# Minibinder mutants against a C4-type zinc ribbon domain-containing protein

The target was the C4-type zinc ribbon domain-containing protein from Acidobacteriota bacterium, possibly one domain of it: MNTQLEKILMLQDLDLMIHDMGDNDIADQEKKLGFAMNQLDALQTAREDLATEIDGELIQRYDKLSGRYKRVVVPVKNNVCLACFLKQPTQYSTGQMETVRTCESCSRILYLL
The starting binder, a 74-residue minibinder and the first working design: SFKKEAEEAIKLAKKAINERDYDAMKALKYKIILAIMAFPKYDVSEKLKKELVEVYLTMTKIVQAEEFENELFQ

Predicted starting complex, target first:
Amino acid sequence: MNTQLEKILMLQDLDLMIHDMGDNDIADQEKKLGFAMNQLDALQTAREDLATEIDGELIQRYDKLSGRYKRVVVPVKNNVCLACFLKQPTQYSTGQMETVRTCESCSRILYLL
Amino acid sequence: SFKKEAEEAIKLAKKAINERDYDAMKALKYKIILAIMAFPKYDVSEKLKKELVEVYLTMTKIVQAEEFENELFQ
Repeated sequence: MNTQLEKILMLQDLDLMIHDMGDNDIADQEKKLGFAMNQLDALQTAREDLATEIDGELIQRYDKLSGRYKRVVVPVKNNVCLACFLKQPTQYSTGQMETVRTCESCSRILYLL
Repeated sequence: SFKKEAEEAIKLAKKAINERDYDAMKALKYKIILAIMAFPKYDVSEKLKKELVEVYLTMTKIVQAEEFENELFQ
């Protein structure tokens, strides 16, 4: 997996974790996971640090799409985007390691399962 | 120590992956991602760093695939 793709996938997970900690319905989960109020600060700091390691164009694309979709970095399997279920060009299946791919239909960022 | 805790987290992650224990994987992802982001503060080997990232990404793929499949059944 491309290093930039790995980082943006981890960034998405951090954002989802931060969002989950903001919900009242997750209070019991916080006790199970041993979360304290300071855990949110740790996640936010990790998010800020990770963002400095990601190409500006990639993080701008992520930020733009996160206004429309809960999950922006999504899997592709057998050339099908699993977020929108539309087939992608096969020439992208082997991938150049330097190129981050997006879905031809929904524009979401793709990673291979 | 940080090294010891990271090595234990890797063991637990491999077990959770093998057992397809989704709740354990979700909990471990919180712990492991914070450990990955703490690497600049600690003198840890690149091998340990790569192992943490590998188990994290493996768990992420498994958990995300399950979440997308659940959305299909709604």
Every structure and every binding effect described here was computed; none was measured.

1. The first mutant carried Ala65Glu, in the binder's third helix. Ala65 had no steady contact with the target. Mutant Ala65Glu; target binding was predicted to be enhanced, and the mutation was carried forward. Glu65 formed a salt bridge with the target's Lys77 and also lay against its Leu113. Elsewhere, the side chain of binder Tyr56 gained hydrogen bonds to the backbone of target Leu9 and Met10. The likely reason is charge: an acidic side chain now sat beside a lysine that the small, neutral alanine could not engage.

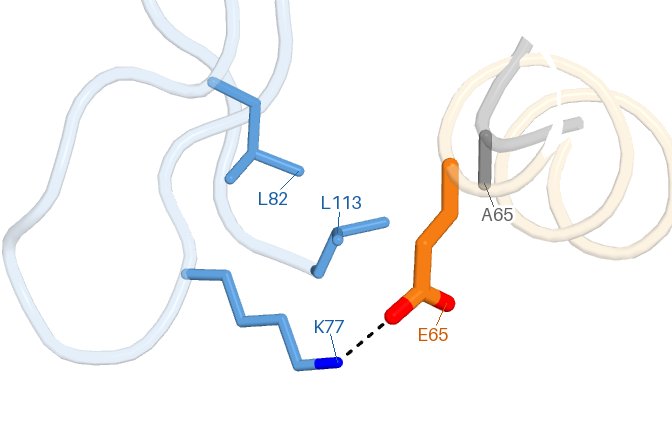
Close-up of Ala65Glu, with the old side chain in gray, the new one in orange and target residues Lys77, Leu82 and Leu113 in blue. These views use one predicted model apiece and draw its polar contacts as dashes; the text counts only contacts that most of the models share.

2. The next mutant combined Ile33Arg, in the second helix, with Glu71Lys, near the end of the third. Ile33 rested against the target's Asp13 and Leu14, while Glu71 had no steady contact. The predicted effect of Ile33Arg + Glu71Lys on binding, judged against the working design, was a large reduction, so neither mutation was kept. The binder shifted on the target. Arg33 lay along Leu14 and Met17, Lys71 still touched nothing steadily, and contacts from binder Tyr30 and Leu34 to target Gln39, Ala42 and Leu43 were lost. Placing a charged arginine among apolar residues probably contributed, but the two mutations were not tested apart.

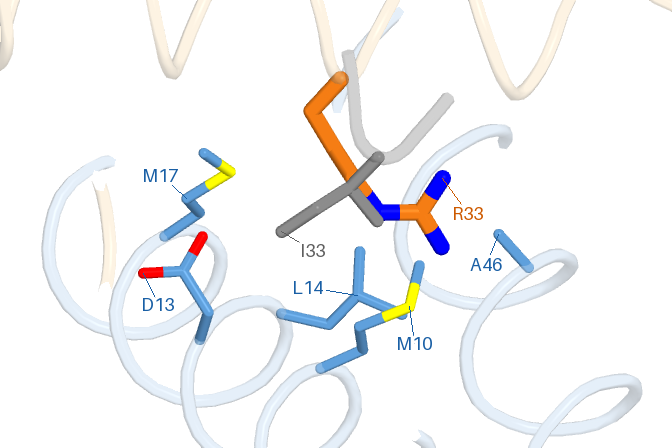
Close-up of Ile33Arg, with target residues Asp13, Leu14 and Met17 among those drawn.

3. Glu71Val changed the same third-helix position alone, replacing an acid with a small apolar residue. Glu71 still had no steady contact in the working design. The Glu71Val variant was built from that design; toward the target, it was predicted to be neither stronger nor weaker, and it was not adopted. Val71 made no steady contact either. Binder Tyr30 moved from target Gln39 and Leu43 to Asp13, with no clear net effect. The simplest inference is that a side chain not engaging the target could be exchanged at little cost.

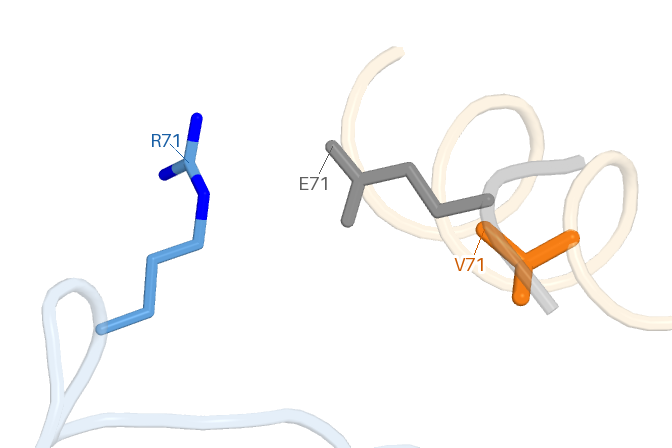
Close-up of Glu71Val, with target residue Arg71 drawn.

4. This mutant joined Met37Phe, in the second helix, with Tyr56Ile, in the third. Met37 touched the target's Ala46, Asp49 and Leu50. Tyr56 lay against Met10 and Asp13, with side-chain hydrogen bonds to Asp13 and to the backbone of Leu9 and Met10. One would expect the Met37Phe + Tyr56Ile variant, compared with the working design, to bind the target more tightly, and both mutations were carried forward. Phe37 reached Met10, Leu14 and Ala46, while Ile56 kept only Met10. The tyrosine's hydrogen bonds were gone, yet the prediction improved; added apolar contact around Phe37 may have more than repaid them. The share due to each mutation is unknown.

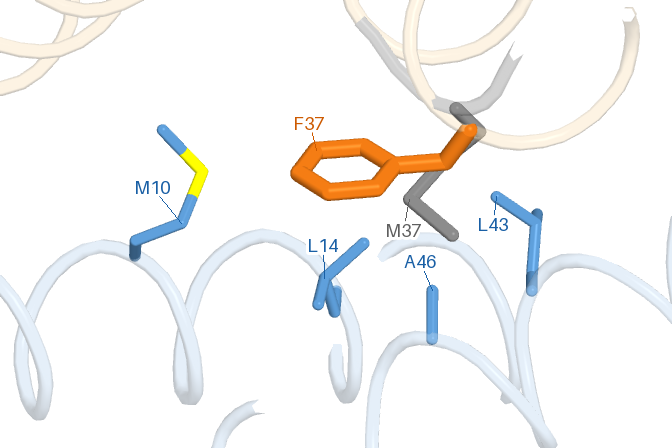
Close-up of Met37Phe, with the old binder laid onto the new pose and target residues Met10, Leu14, Leu43 and Ala46 drawn.

5. Two third-helix mutations came next, Lys61Met + Leu72His. Lys61 lay against the target's Met1 and Tyr111, and Leu72 against its Phe85. With Lys61Met + Leu72His, the overall complex seemed more tightly bound in the model, and both mutations joined the working design. Met61 touched the same two target residues as the lysine had, and His72 stayed on Phe85. The uncharged methionine may simply suit Met1 and Tyr111 better than a lysine did, though the contacts themselves hardly changed and the effect of His72 was not isolated.

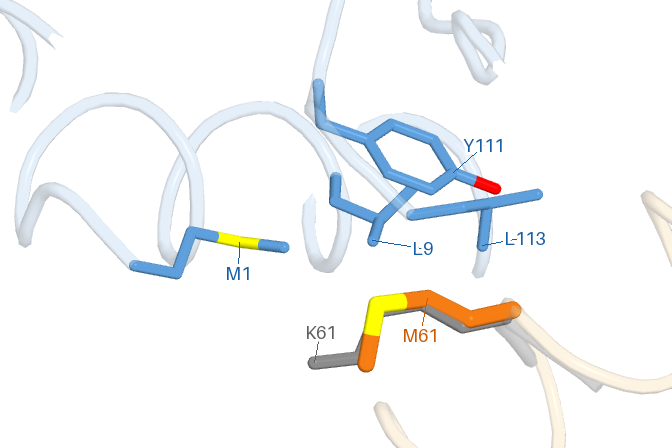
Close-up of Lys61Met, with target residues Met1, Leu9, Tyr111 and Leu113 drawn.

6. Glu65Asp + Glu67Gln altered two acidic positions in the third helix. Glu65 held a salt bridge with the target's Lys77 and touched Leu82 and Leu113; Glu67 held one with Arg71. For the binder carrying Glu65Asp + Glu67Gln, the association with the target was predicted to be disfavored relative to the working design, which stayed as it was. Asp65 kept only Leu113, and Gln67 traded its salt bridge for a hydrogen bond to Arg71. The shorter aspartate and the neutral glutamine each gave up a charge pairing, a plausible cause, but the pair cannot be split.

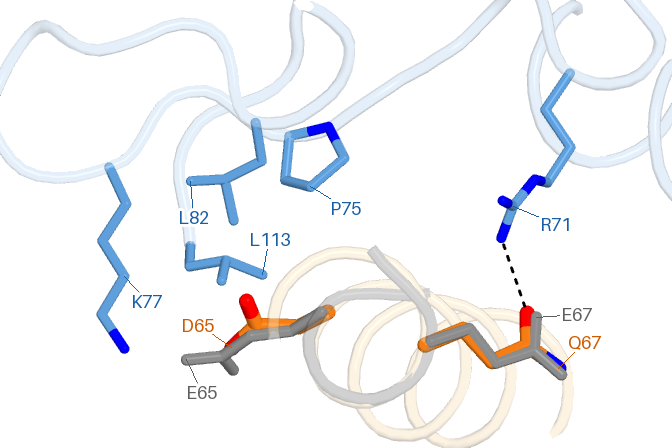
Close-up of Glu65Asp and Glu67Gln, with target residues Arg71, Lys77, Leu82 and Leu113 among those drawn.

7. Phe37Arg + Glu69Leu placed a charge in the second helix and removed one from the third. Phe37 sat against the target's Met10, Leu14 and Ala46, and Glu69 formed a salt bridge with Lys77. Mutant Phe37Arg + Glu69Leu; target binding was predicted to be diminished, and the working design was retained. Arg37 turned to Leu50 and a salt bridge with Glu53, leaving all three earlier partners, while Leu69 settled on Phe85. The new charge pairing apparently did not make up for what was lost, most plausibly the aromatic contact with apolar residues, although Glu69Leu may have shared in the result.

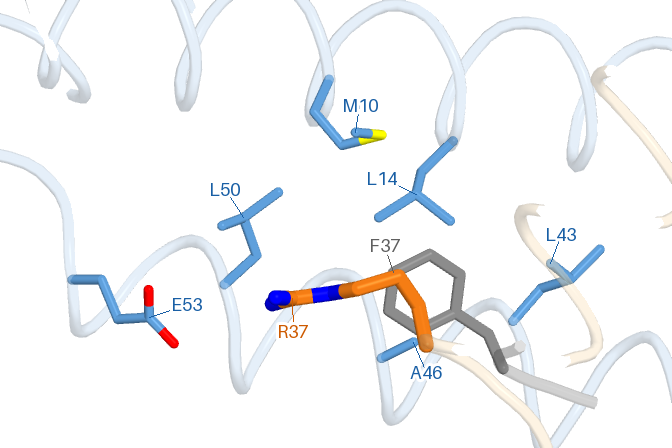
Close-up of Phe37Arg, with target residues Met10, Leu14, Ala46, Leu50 and Glu53 among those drawn.

8. Leu34Phe, in the second helix, exchanged one apolar side chain for a larger, aromatic one. Leu34 touched the target's Met17, Gln39 and Leu43. The predicted effect of Leu34Phe on binding, judged against the working design, was neutral, and leucine stayed. Phe34 kept all three contacts and added Met21. Both side chains are apolar, which may be why either was accepted; the extra contact brought no visible gain.

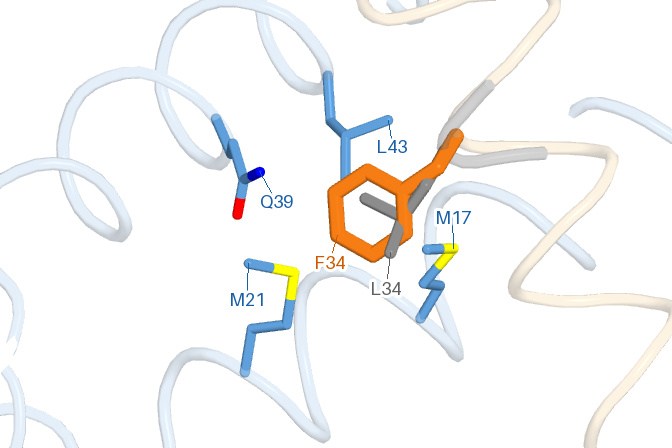
Close-up of Leu34Phe, with target residues Met17, Met21, Gln39 and Leu43 drawn.

9. Gln64Glu + Glu69Leu changed two third-helix positions. Gln64 made hydrogen bonds to the target's Gln12 and Tyr111 and, through its side chain, to the backbone of Val73; Glu69 paired with Lys77. The Gln64Glu + Glu69Leu variant was built from the working design; toward the target, it was predicted to be neither stronger nor weaker, and it was not adopted. Glu64 kept Gln12 and Tyr111, lost the Val73 backbone and gained a salt bridge with Arg71. Leu69 moved onto Phe85, and binder Glu71 lost its own salt bridge with Arg71. Gains and losses of charge pairing may have roughly cancelled.

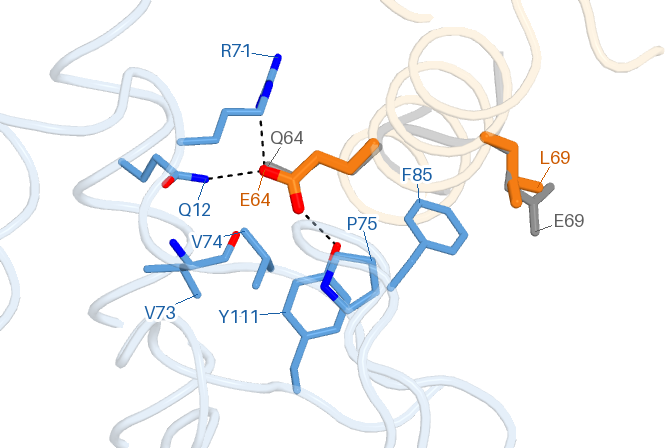
Close-up of Gln64Glu and Glu69Leu, with target residues Gln12, Arg71, Val73, Phe85 and Tyr111 among those drawn.

10. Ala38Trp, in the second helix, was paired with His72Ile, in the third. Ala38 touched the target's Leu43, and His72 its Phe85. One would expect the Ala38Trp + His72Ile variant, compared with the working design, to bind the target more weakly, so neither was kept. Trp38 and Ile72 both lacked steady target contact, and binder Glu71 lost its salt bridge with Arg71. Tryptophan may have been too bulky for the place alanine had occupied, but the result belongs to the pair.

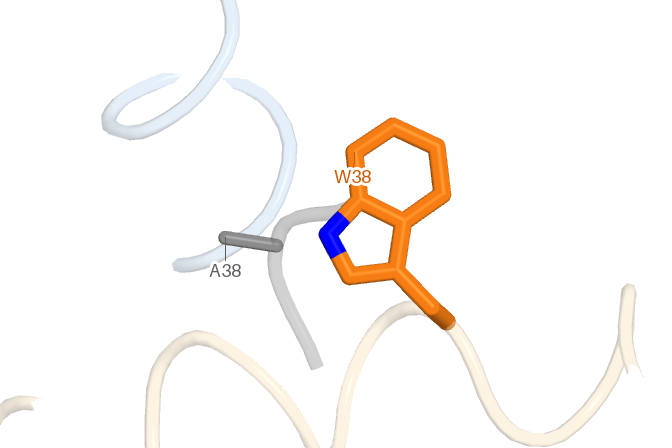
Close-up of Ala38Trp, with the old binder laid onto the new pose and no target residue close enough to be drawn.

11. Gln64Asn + Phe68Leu shortened one polar side chain and replaced an aromatic one, both in the third helix. Gln64 had its hydrogen bonds to Gln12, Tyr111 and the Val73 backbone. Phe68 lay among the target's Arg71, Val74, Pro75, Leu82 and Ala83. With Gln64Asn + Phe68Leu, the overall complex seemed more loosely bound in the model, and the working design stood. Asn64 bonded to Arg71 and Tyr111 instead, and Leu68 lost only Ala83. Smaller side chains at both places probably filled the site less well; which mattered more is unclear.

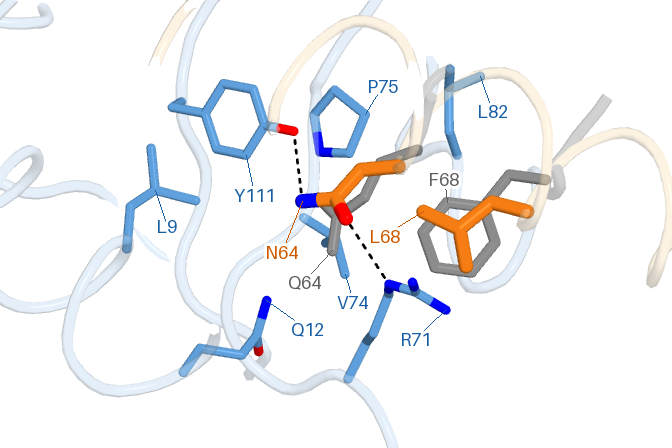
Close-up of Gln64Asn and Phe68Leu, with target residues Gln12, Arg71, Pro75, Leu82 and Tyr111 among those drawn.

12. Val53Tyr put a large aromatic side chain at the third helix's contact with the target's Met10, the only residue Val53 touched. For the binder carrying Val53Tyr, the association with the target was predicted to be on par with the working design, and valine remained. Tyr53 also touched Met10 and nothing else. With the same single partner, the added size seems to have bought little.

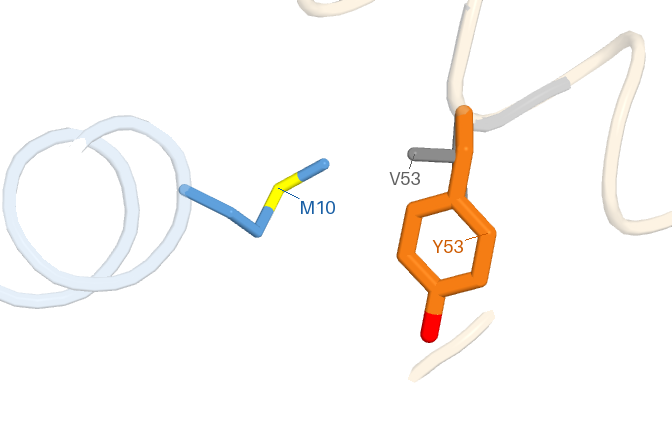
Close-up of Val53Tyr, with target residue Met10 drawn.

13. Val53Leu + Leu57Phe changed two apolar positions in the third helix. Val53 touched Met10; Leu57 touched the target's Glu6, Leu9 and Met10. Mutant Val53Leu + Leu57Phe; target binding was predicted to be preserved, and neither mutation was adopted. Leu53 made only slight contact with Met10, and Phe57 kept Glu6 and Met10 but not Leu9. Both positions stayed apolar, which may explain the small net effect.

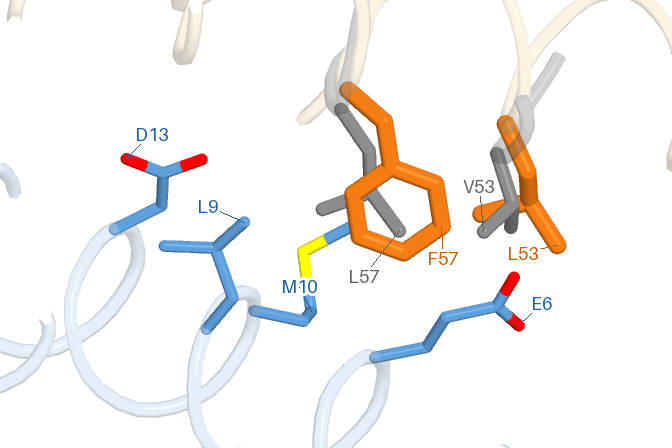
Close-up of Val53Leu and Leu57Phe, with target residues Glu6, Leu9, Met10 and Asp13 drawn.

14. Ile33Leu, in the second helix, came with Leu57Tyr, in the third. Ile33 touched the target's Met17, and Leu57 its Glu6, Leu9 and Met10. The predicted effect of Ile33Leu + Leu57Tyr on binding, judged against the working design, was a reduction, and both were dropped. Leu33 kept Met17 and added Asp13. Tyr57 lost Leu9 but gained a side-chain hydrogen bond to the backbone of Glu6. These contacts do not readily explain the loss.

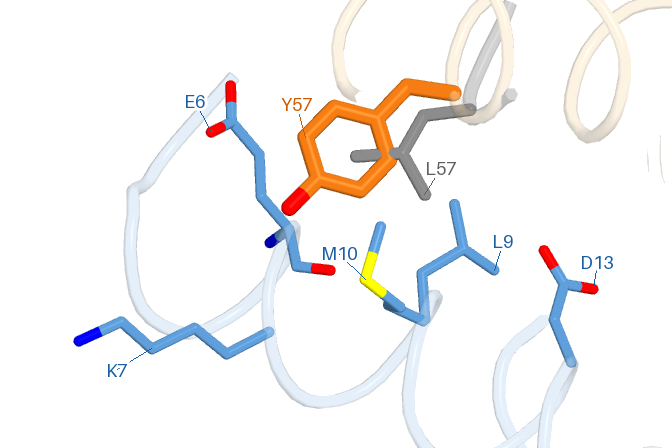
Close-up of Leu57Tyr, with target residues Glu6, Leu9 and Met10 among those drawn.

15. Lys29Leu, in the second helix, was joined to Phe68Asn, in the third. Lys29 held a salt bridge with the target's Asp13, and Phe68 sat among Arg71, Val74, Pro75, Leu82 and Ala83. The Lys29Leu + Phe68Asn variant was built from the working design; toward the target, it was predicted to be the weaker binder by a wide margin, and it was rejected. Leu29 had no steady contact, and Asn68 kept only Leu82. Losing a charge pairing and a large aromatic surface together offers a sensible reason, without dividing the blame.

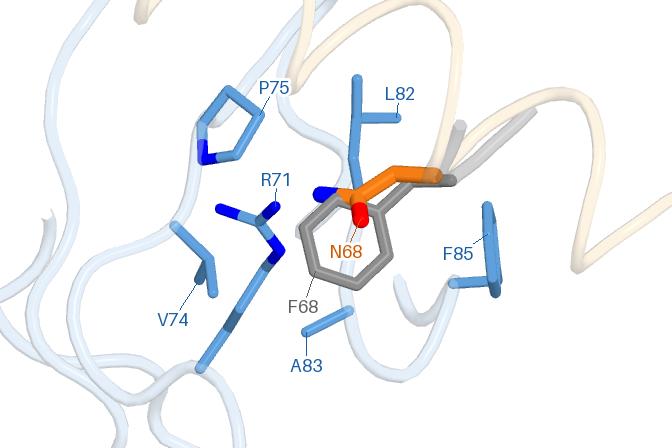
Close-up of Phe68Asn, with target residues Arg71, Val74, Pro75, Leu82 and Ala83 among those drawn.

16. Thr60Met replaced a small polar residue in the third helix with a longer apolar one. Thr60 touched the target's Leu9 and Asp13 and made a hydrogen bond to Asp13. One would expect the Thr60Met variant, compared with the working design, to bind the target much more weakly, and threonine was kept. Met60 touched Leu9, Met10 and Asp13, but the hydrogen bond was gone. Methionine's side chain cannot replace the hydroxyl, which probably left Asp13 less well satisfied.

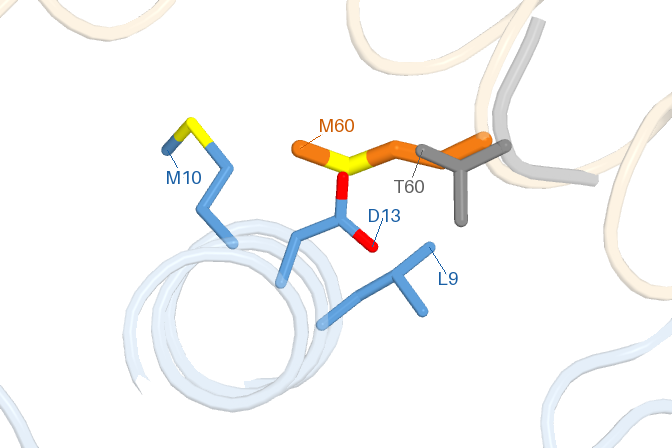
Close-up of Thr60Met, with target residues Leu9, Met10 and Asp13 drawn.

17. Glu67Asp shortened an acidic side chain in the third helix while keeping its charge. Glu67 held a salt bridge with the target's Arg71. With Glu67Asp, the overall complex seemed just as tightly bound in the model, and glutamate stayed. Asp67 made only marginal contact with Arg71, so this salt bridge probably contributed little on its own.

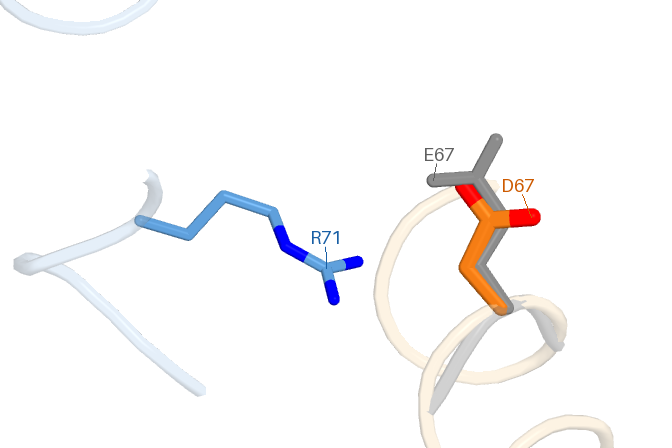
Close-up of Glu67Asp, with target residue Arg71 drawn.

The best design was therefore the one reached with Lys61Met + Leu72His, which also carried Ala65Glu and Met37Phe + Tyr56Ile. It was predicted to bind far better than the starting binder: SFKKEAEEAIKLAKKAINERDYDAMKALKYKIILAIFAFPKYDVSEKLKKELVEVILTMTMIVQEEEFENEHFQ

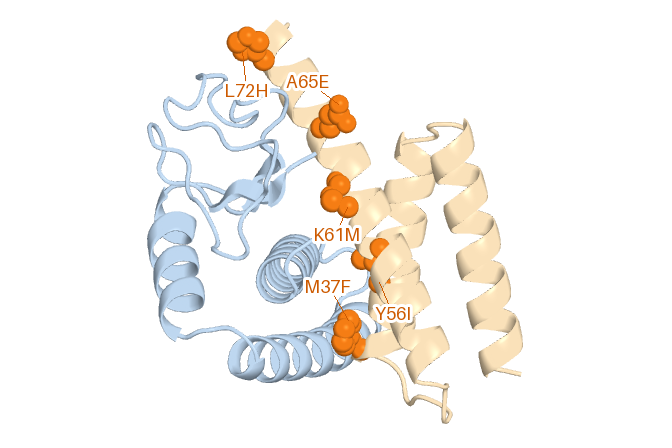
The whole final complex, with the target in pale blue, the binder in pale orange and the side chains that differ from the start as orange spheres.

The predictions favored a binder whose second and third helices brought apolar side chains to the target's helices, with polar groups at a few set places. In the second helix, positions 33, 34 and 37 faced mainly apolar residues around Met10, Leu14, Met17 and Leu43. Leucine and phenylalanine served equally at 34, and phenylalanine looked suitable at 37; arginine at 33 or 37 appeared only in weaker pairs. In the third helix, position 53 tolerated a change of size, while position 68 seemed to want a large aromatic side chain, though its replacements were never tested alone.

Target Asp13 called for polar partners. Thr60 was the clearest case, since its loss alone was costly, and Lys29 probably helped. Near Lys77, glutamate at 65 was a clear gain by itself. Acids facing Arg71 appeared less critical: aspartate was tolerated at 67. At 61, methionine looked suitable beside Met1 and Tyr111, with the doubt that it arrived alongside His72. The predictions advise against charge in the apolar patches, against losing the hydrogen bond to Asp13, and against counting on extra size or a new contact to improve binding.